# A nanobody against an archaeal DUF3783 protein

The target is a DUF3783 domain-containing protein from Archaea.

Target sequence: MILLIGFRDDEVERIEEVLGEEVFSVGEGGLNREVSEVLSSPRDYHGYADVGGKFLIMHEIPGERVGEIVKGVKGVVGEVIPATTTPTSLRWRLSDLLEELKKEDEYFRSLRSPPNTS

Starting nanobody, numbered sequentially along the chain: EVQLVESGGGLVQTGGSLRLSCTASGSIASINVMGWYRQVPGTQYELVAGIRGDFYTIYEDSVKGRFTISRDNAKNTLYLQMNSLKPEDTGMYYCAGVRPRDGEWSWGQGTQVTVSS

A model of the two together, with the target as the first chain:
Amino acid sequence: MILLIGFRDDEVERIEEVLGEEVFSVGEGGLNREVSEVLSSPRDYHGYADVGGKFLIMHEIPGERVGEIVKGVKGVVGEVIPATTTPTSLRWRLSDLLEELKKEDEYFRSLRSPPNTS
Amino acid sequence: EVQLVESGGGLVQTGGSLRLSCTASGSIASINVMGWYRQVPGTQYELVAGIRGDFYTIYEDSVKGRFTISRDNAKNTLYLQMNSLKPEDTGMYYCAGVRPRDGEWSWGQGTQVTVSS
């Protein structure tokens, strides 16, 4: 299952065309829910959320397919913060997971300029 | 507090291979951003490879196609597979990681890699 957060409707449509499979755009109503709850009924949380970025959450996607999905989404929007779910992250509130992913992306982008020893 | 310990360094001939390991004192799964750095004495640290989660990787241009970063959360270990080694790969190799929730970085003490011509 593929969740998109922070994408416009036209971007979601293009991503479905490029990937050839269904994706689920999650709106503000899903942000305070557990990730597992959103994944169990993704259409109930359909919408748009301005979360300061574009997030791609992949659940139960084969490893060989993950790279193809990320490449396809980047082809539509340029920049995306991708993630796969874990047993731990499934129990998180979606908004908390997105904040964690945003911090991870910032640190990952900064790897070439490591912080001072502190 | 998480402590990181590197192993697998040593002396190897040009064209050889080494596999570096980095083992954490706590669960490595909570350290979602990790990397390998190297330093030749008198120079700055340079990033060799980085990983976010278990799938999203970056590499320094000079090691692309030769080195592979990976992680195995079940074994609580980060790896660097180094193939086709060159004398310029010689240096002290450090494992590092950060838990984004805390913002705290952990660094290992390093393992020496020496590539002879």

All structures and binding effects here are inferred by computation, not observed in experiments.

## The CDR loops

Round 1. Assuming the binder acquires tryptophan in place of Val33, the complex is predicted to be less stable. This CDR1 valine nestles against Glu104, Tyr107, Phe108 and Leu111 of a target helix. With tryptophan, no reliable binding arrangement emerges, probably because the double ring is too bulky. The starting design remains the template, the best design so far.

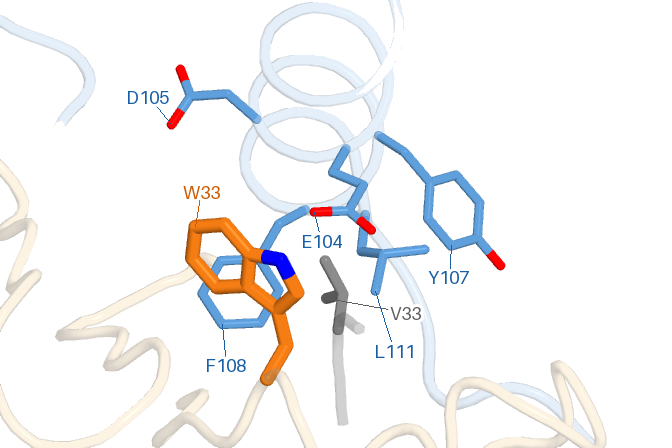
Tryptophan in place of Val33 near target Glu104, Tyr107, Phe108 and Leu111, with the old side chain gray, the new one orange and the target blue. These views use one predicted model apiece and draw its polar contacts as dashes; the description keeps to bonds found in a majority of the models.

Round 2. With isoleucine in place of Tyr56, the modelled interface becomes stronger. The CDR2 tyrosine lies against target Pro82 and Phe108 and hydrogen-bonds to Lys74. Isoleucine gives up that bond but keeps both nonpolar contacts, suggesting that a compact hydrophobic fit matters more here. This design becomes the template.

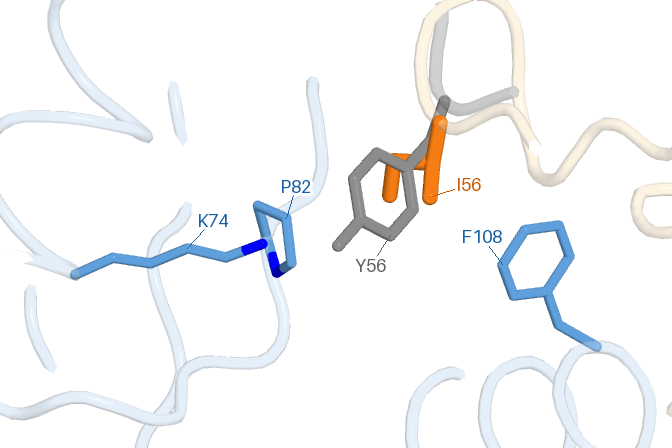
Isoleucine in place of Tyr56, with target Lys74, Pro82 and Phe108.

Round 3. Introducing proline in place of Ile58 lowers the binder's predicted affinity. In the template, this CDR2 isoleucine rests on target Phe108. Proline only grazes target Arg112, and binder Ile56 also loses touch with Pro82. The ring may both shorten the side chain's reach and distort the backbone. Ile58 stays.

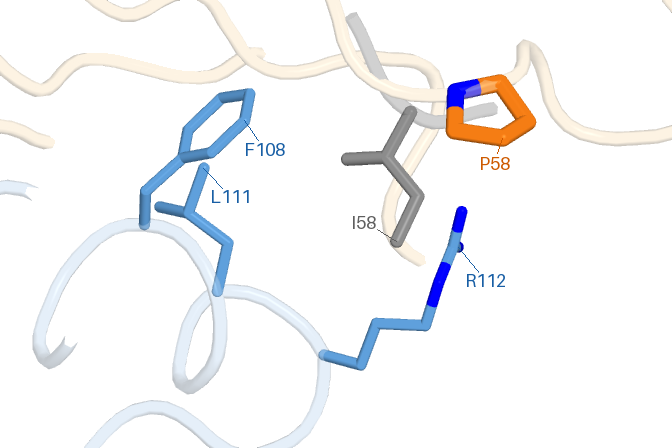
Proline in place of Ile58, with target Phe108, Leu111 and Arg112.

Round 4. Assuming the binder acquires histidine in place of Tyr59 and tyrosine in place of Pro100, we expect a less stable complex. In CDR2, position 59 loses its faint contact with target Arg112. In CDR3, Pro100 meets target Lys103, Glu104 and Tyr107, whereas tyrosine meets Glu100 and Tyr107. Binder Phe55 also slips from target Pro82 and Ala83 toward Gly63. The two effects cannot be separated, and neither replacement is kept.

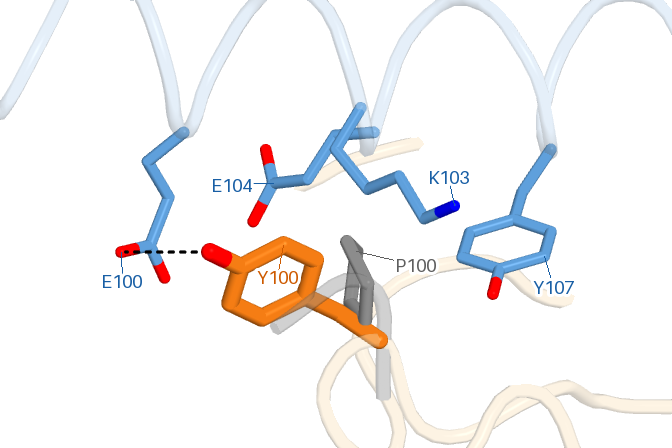
Tyrosine in place of Pro100, with target Glu100, Lys103, Glu104 and Tyr107.

## Facing the target helix

Round 5. With leucine in place of Val33, the predicted interface becomes much weaker. Valine's contacts along the helix give way to a complex that cannot be modelled with confidence. Leucine is also hydrophobic and only one carbon larger, so the site seems selective for size and shape. Val33 stays.

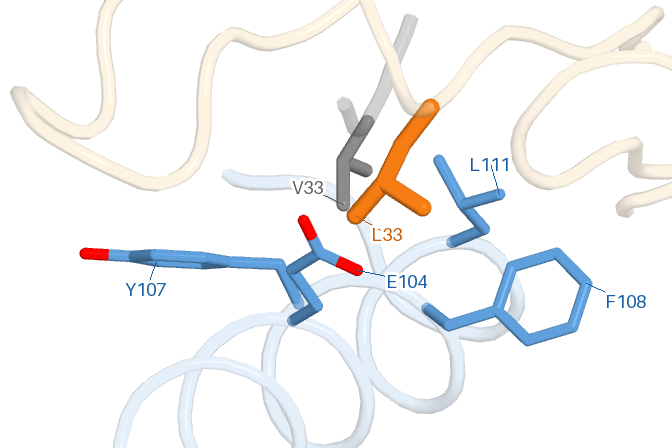
Leucine in place of Val33, with target Glu104, Tyr107, Phe108 and Leu111.

Round 6. Introducing serine in place of Gly50 and isoleucine in place of Pro100 sharply lowers predicted affinity. In the template, Gly50 of CDR2 brushes target Phe108 and Leu111, while Pro100 sits farther along the same helix. The variant finds no dependable placement. Crowding at position 50 or loss of proline's rigidity could be responsible, and both replacements are dropped.

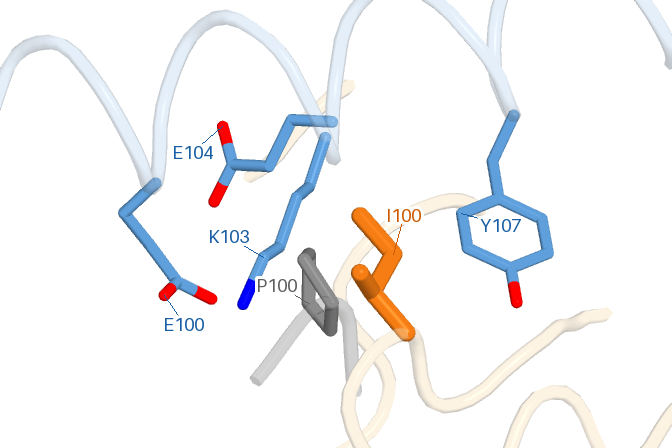
Isoleucine in place of Pro100, with target Glu100, Lys103, Glu104 and Tyr107.

Round 7. Assuming the binder acquires only valine in place of Gly50, the computed complex is far less stable. Again the binding arrangement is uncertain. Glycine's light contact with target Phe108 and Leu111 probably reflects a gap too narrow for a side chain, even a nonpolar one. The template keeps Gly50.

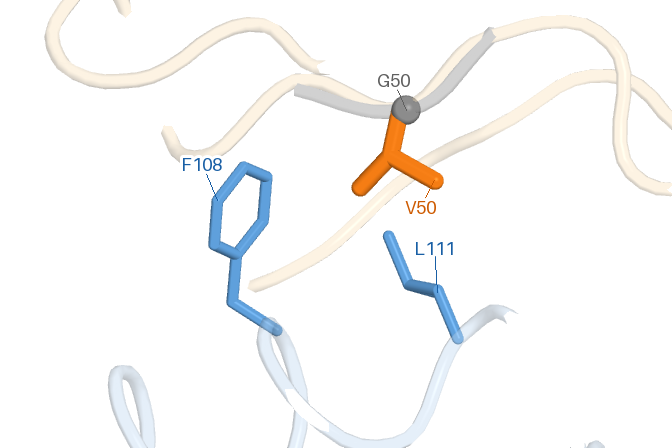
Valine in place of Gly50, laid onto the template's pose beside target Phe108 and Leu111.

## CDR2 and the target strand

Round 8. With tyrosine in place of Arg52, the interface is predicted to weaken. Arginine links two parts of the target, hydrogen-bonding to the strand backbone at Pro82 and forming a salt bridge with Glu104 on the helix. Tyrosine still lies against Glu104 and Phe108, but makes neither polar link, which probably explains the loss. Binder Tyr37 gains contact with target Leu111, while Pro100 loses Lys103. Arg52 stays.

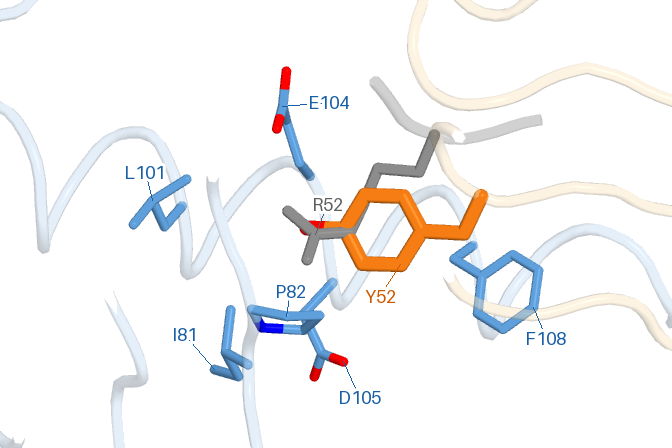
Tyrosine in place of Arg52, with target Pro82, Glu104 and Phe108.

Round 9. Introducing histidine in place of Asp54 lowers modelled affinity. Neither side chain makes lasting contact with the target, so direct contacts do not explain this. However, the neighbouring Phe55 again leaves target Pro82 and Ala83 for Gly63, hinting that aspartate helps shape the loop. The template is unchanged.

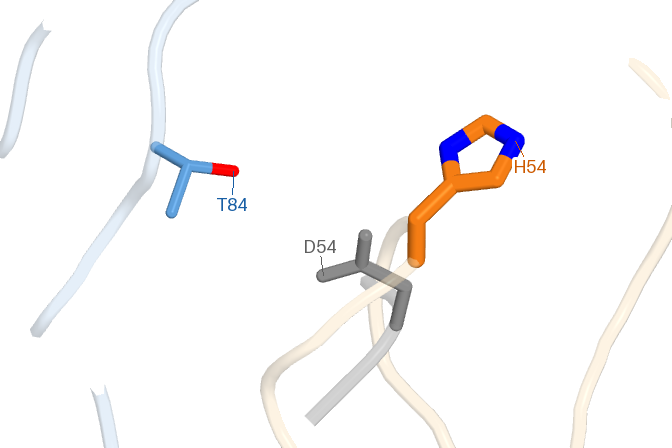
Histidine in place of Asp54, near target Thr84.

Round 10. Assuming the binder acquires histidine in place of Arg52 and valine in place of Ile56, we expect a far less stable complex. Valine still reaches target Pro82 and Phe108. Histidine touches Phe108 and hydrogen-bonds to Glu104, but the salt bridge and the bond to the Pro82 backbone disappear. This echoes round 8, although the smaller valine may share responsibility. Neither replacement is kept.

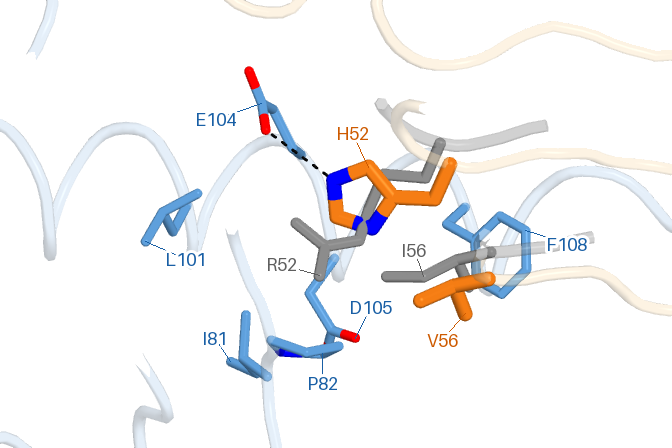
Histidine in place of Arg52 and valine in place of Ile56, with target Pro82, Glu104 and Phe108.

Round 11. With glutamine in place of Phe55 and leucine in place of Ile56, the computed interface becomes much weaker. Phenylalanine covers a largely nonpolar target patch of Met58, Val66, Pro82, Ala83 and Thr84, whereas polar glutamine only skims Gly63 and Val66. Leucine keeps Pro82 but loses Phe108. Both replacements reduce hydrophobic contact, so either could contribute, and both are discarded.

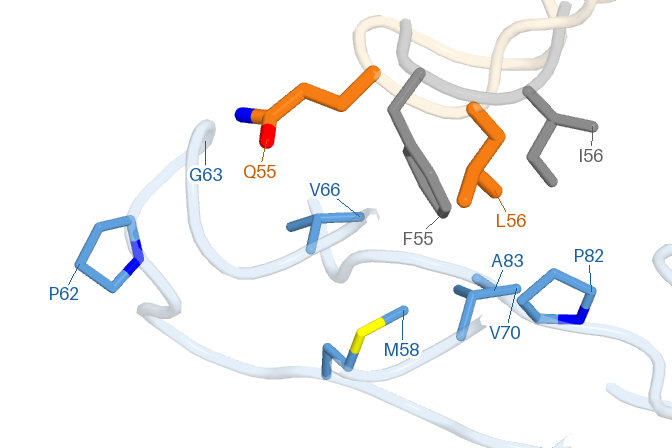
Glutamine in place of Phe55 and leucine in place of Ile56, with target Met58, Gly63, Val66, Pro82 and Ala83.

## Loop shape and the interface rim

Round 12. Introducing tryptophan in place of Val33, now into the template carrying Ile56, greatly lowers predicted affinity. As in round 1, valine's fit against the helix is lost to an uncertain arrangement. The change in CDR2 apparently makes no room for the ring, and Val33 stays.

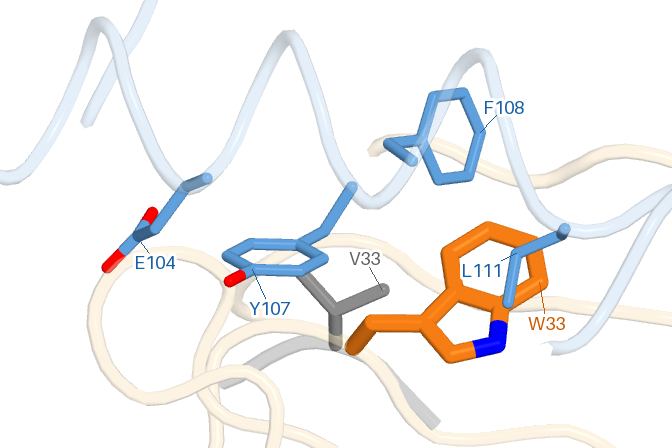
Tryptophan in place of Val33, laid onto the template's pose beside target Glu104, Tyr107, Phe108 and Leu111.

Round 13. Assuming the binder acquires proline in place of Ile56, the modelled complex is far less stable. Isoleucine spans target Pro82 and Phe108, but the proline variant has no trustworthy placement. Proline restricts the backbone and lacks an amide hydrogen, so it may deform this part of CDR2. Ile56 stays.

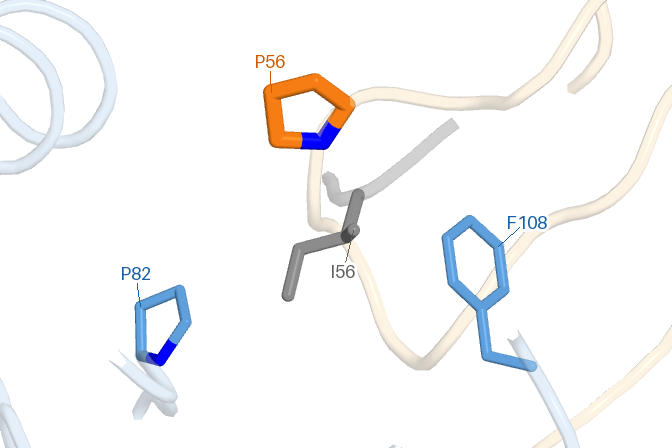
Proline in place of Ile56, laid onto the template's pose beside target Pro82 and Phe108.

Round 14. With glutamate in place of Tyr59, the interface is expected to weaken. Tyrosine lightly touches target Arg112, and glutamate, despite its complementary charge, forms no persistent contact. Binder Phe55 shifts away from Pro82 and Ala83, as it does in round 4, so Tyr59 may support CDR2 indirectly. The template keeps it.

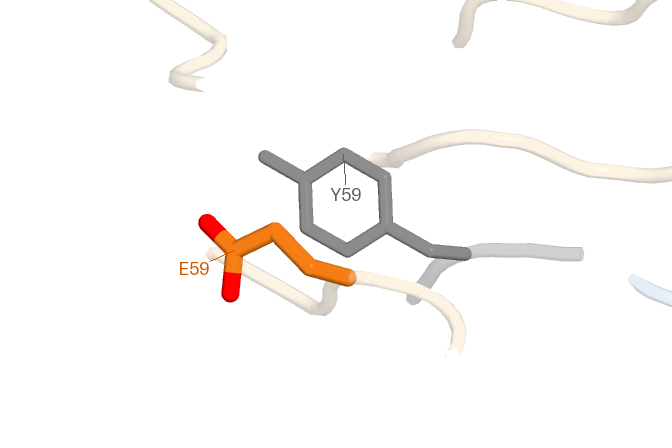
Glutamate in place of Tyr59, with no target residue close enough to be drawn.

Round 15. Introducing leucine in place of Ile31 and proline in place of Asn32 raises predicted affinity. Position 31 in CDR1 stays clear of the target before and after. Proline keeps asparagine's contact with target Glu104 but loses its hydrogen bond, so the contacts do not explain the gain. Proline may steady the loop, though neither replacement is tested alone. Both enter the template.

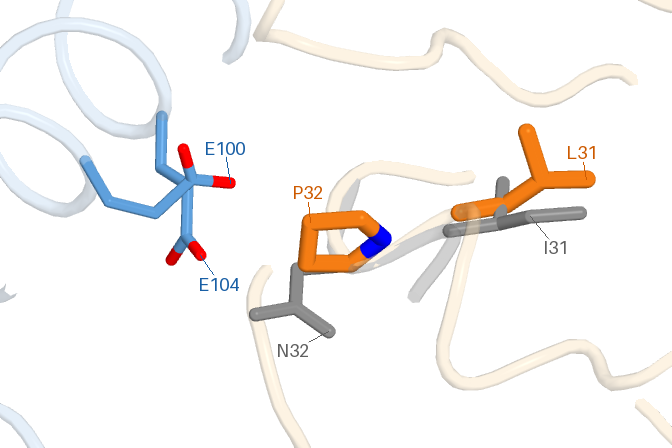
Leucine in place of Ile31 and proline in place of Asn32, with target Glu100 and Glu104.

Round 16. Assuming the binder acquires glutamate in place of Gly50 and isoleucine in place of Arg101, the predicted complex is far less stable. In the template, Gly50 grazes target Phe108 and Leu111, and Arg101 of CDR3 grazes Lys103. The variant cannot be placed reliably. A charged side chain in the tight nonpolar gap is the likelier cause, given round 7, but Arg101 may matter too. Neither replacement is kept.

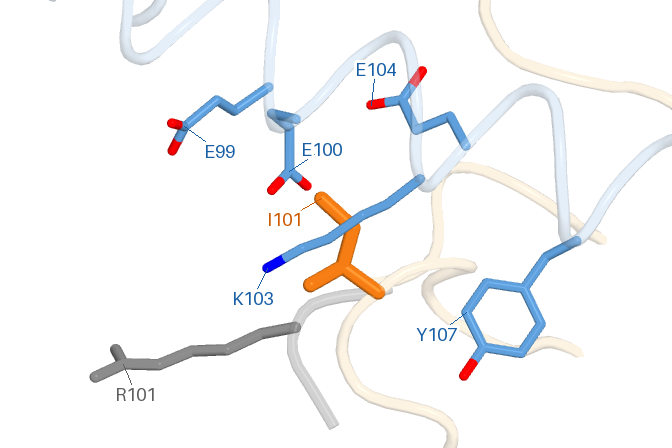
Isoleucine in place of Arg101, laid onto the template's pose near target Glu100, Lys103 and Glu104.

## The whole interface

The best design is the round 15 template, carrying Leu31, Pro32 and Ile56. It is predicted to bind far better than the starting nanobody, with moderate confidence in the modelled interface.

Final sequence: EVQLVESGGGLVQTGGSLRLSCTASGSIASLPVMGWYRQVPGTQYELVAGIRGDFITIYEDSVKGRFTISRDNAKNTLYLQMNSLKPEDTGMYYCAGVRPRDGEWSWGQGTQVTVSS

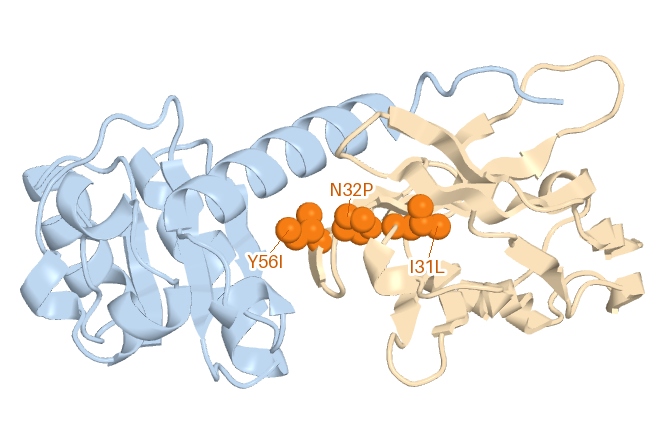
The final complex, with the target pale blue, the binder pale orange and the side chains that differ from the start as orange spheres.

## What this target wants

Against the target helix bearing Glu104, Phe108 and Leu111, the predictions favor a close fit: a small branched valine at binder position 33, glycine at 50 and a hydrophobic isoleucine at 58. Toward the strand around target Pro82, they favor an aromatic ring at 55 and isoleucine at 56. Arginine at 52 supplies the length and charge to join strand and helix.

The preferred CDR1 pairs Leu31 with Pro32, and Pro100 is worth retaining in CDR3, although none of these is tested alone. Binder Tyr37, Leu47, Glu60, Trp105 and Trp107 hold the target from Leu111 onward, but their replacement is unexplored.

The predictions argue against larger side chains at 33 or 50, proline at 56 or 58, and giving up the polar links of Arg52. They also counsel care with Asp54 and Tyr59, which have little or no target contact yet appear to help keep Phe55 on its patch.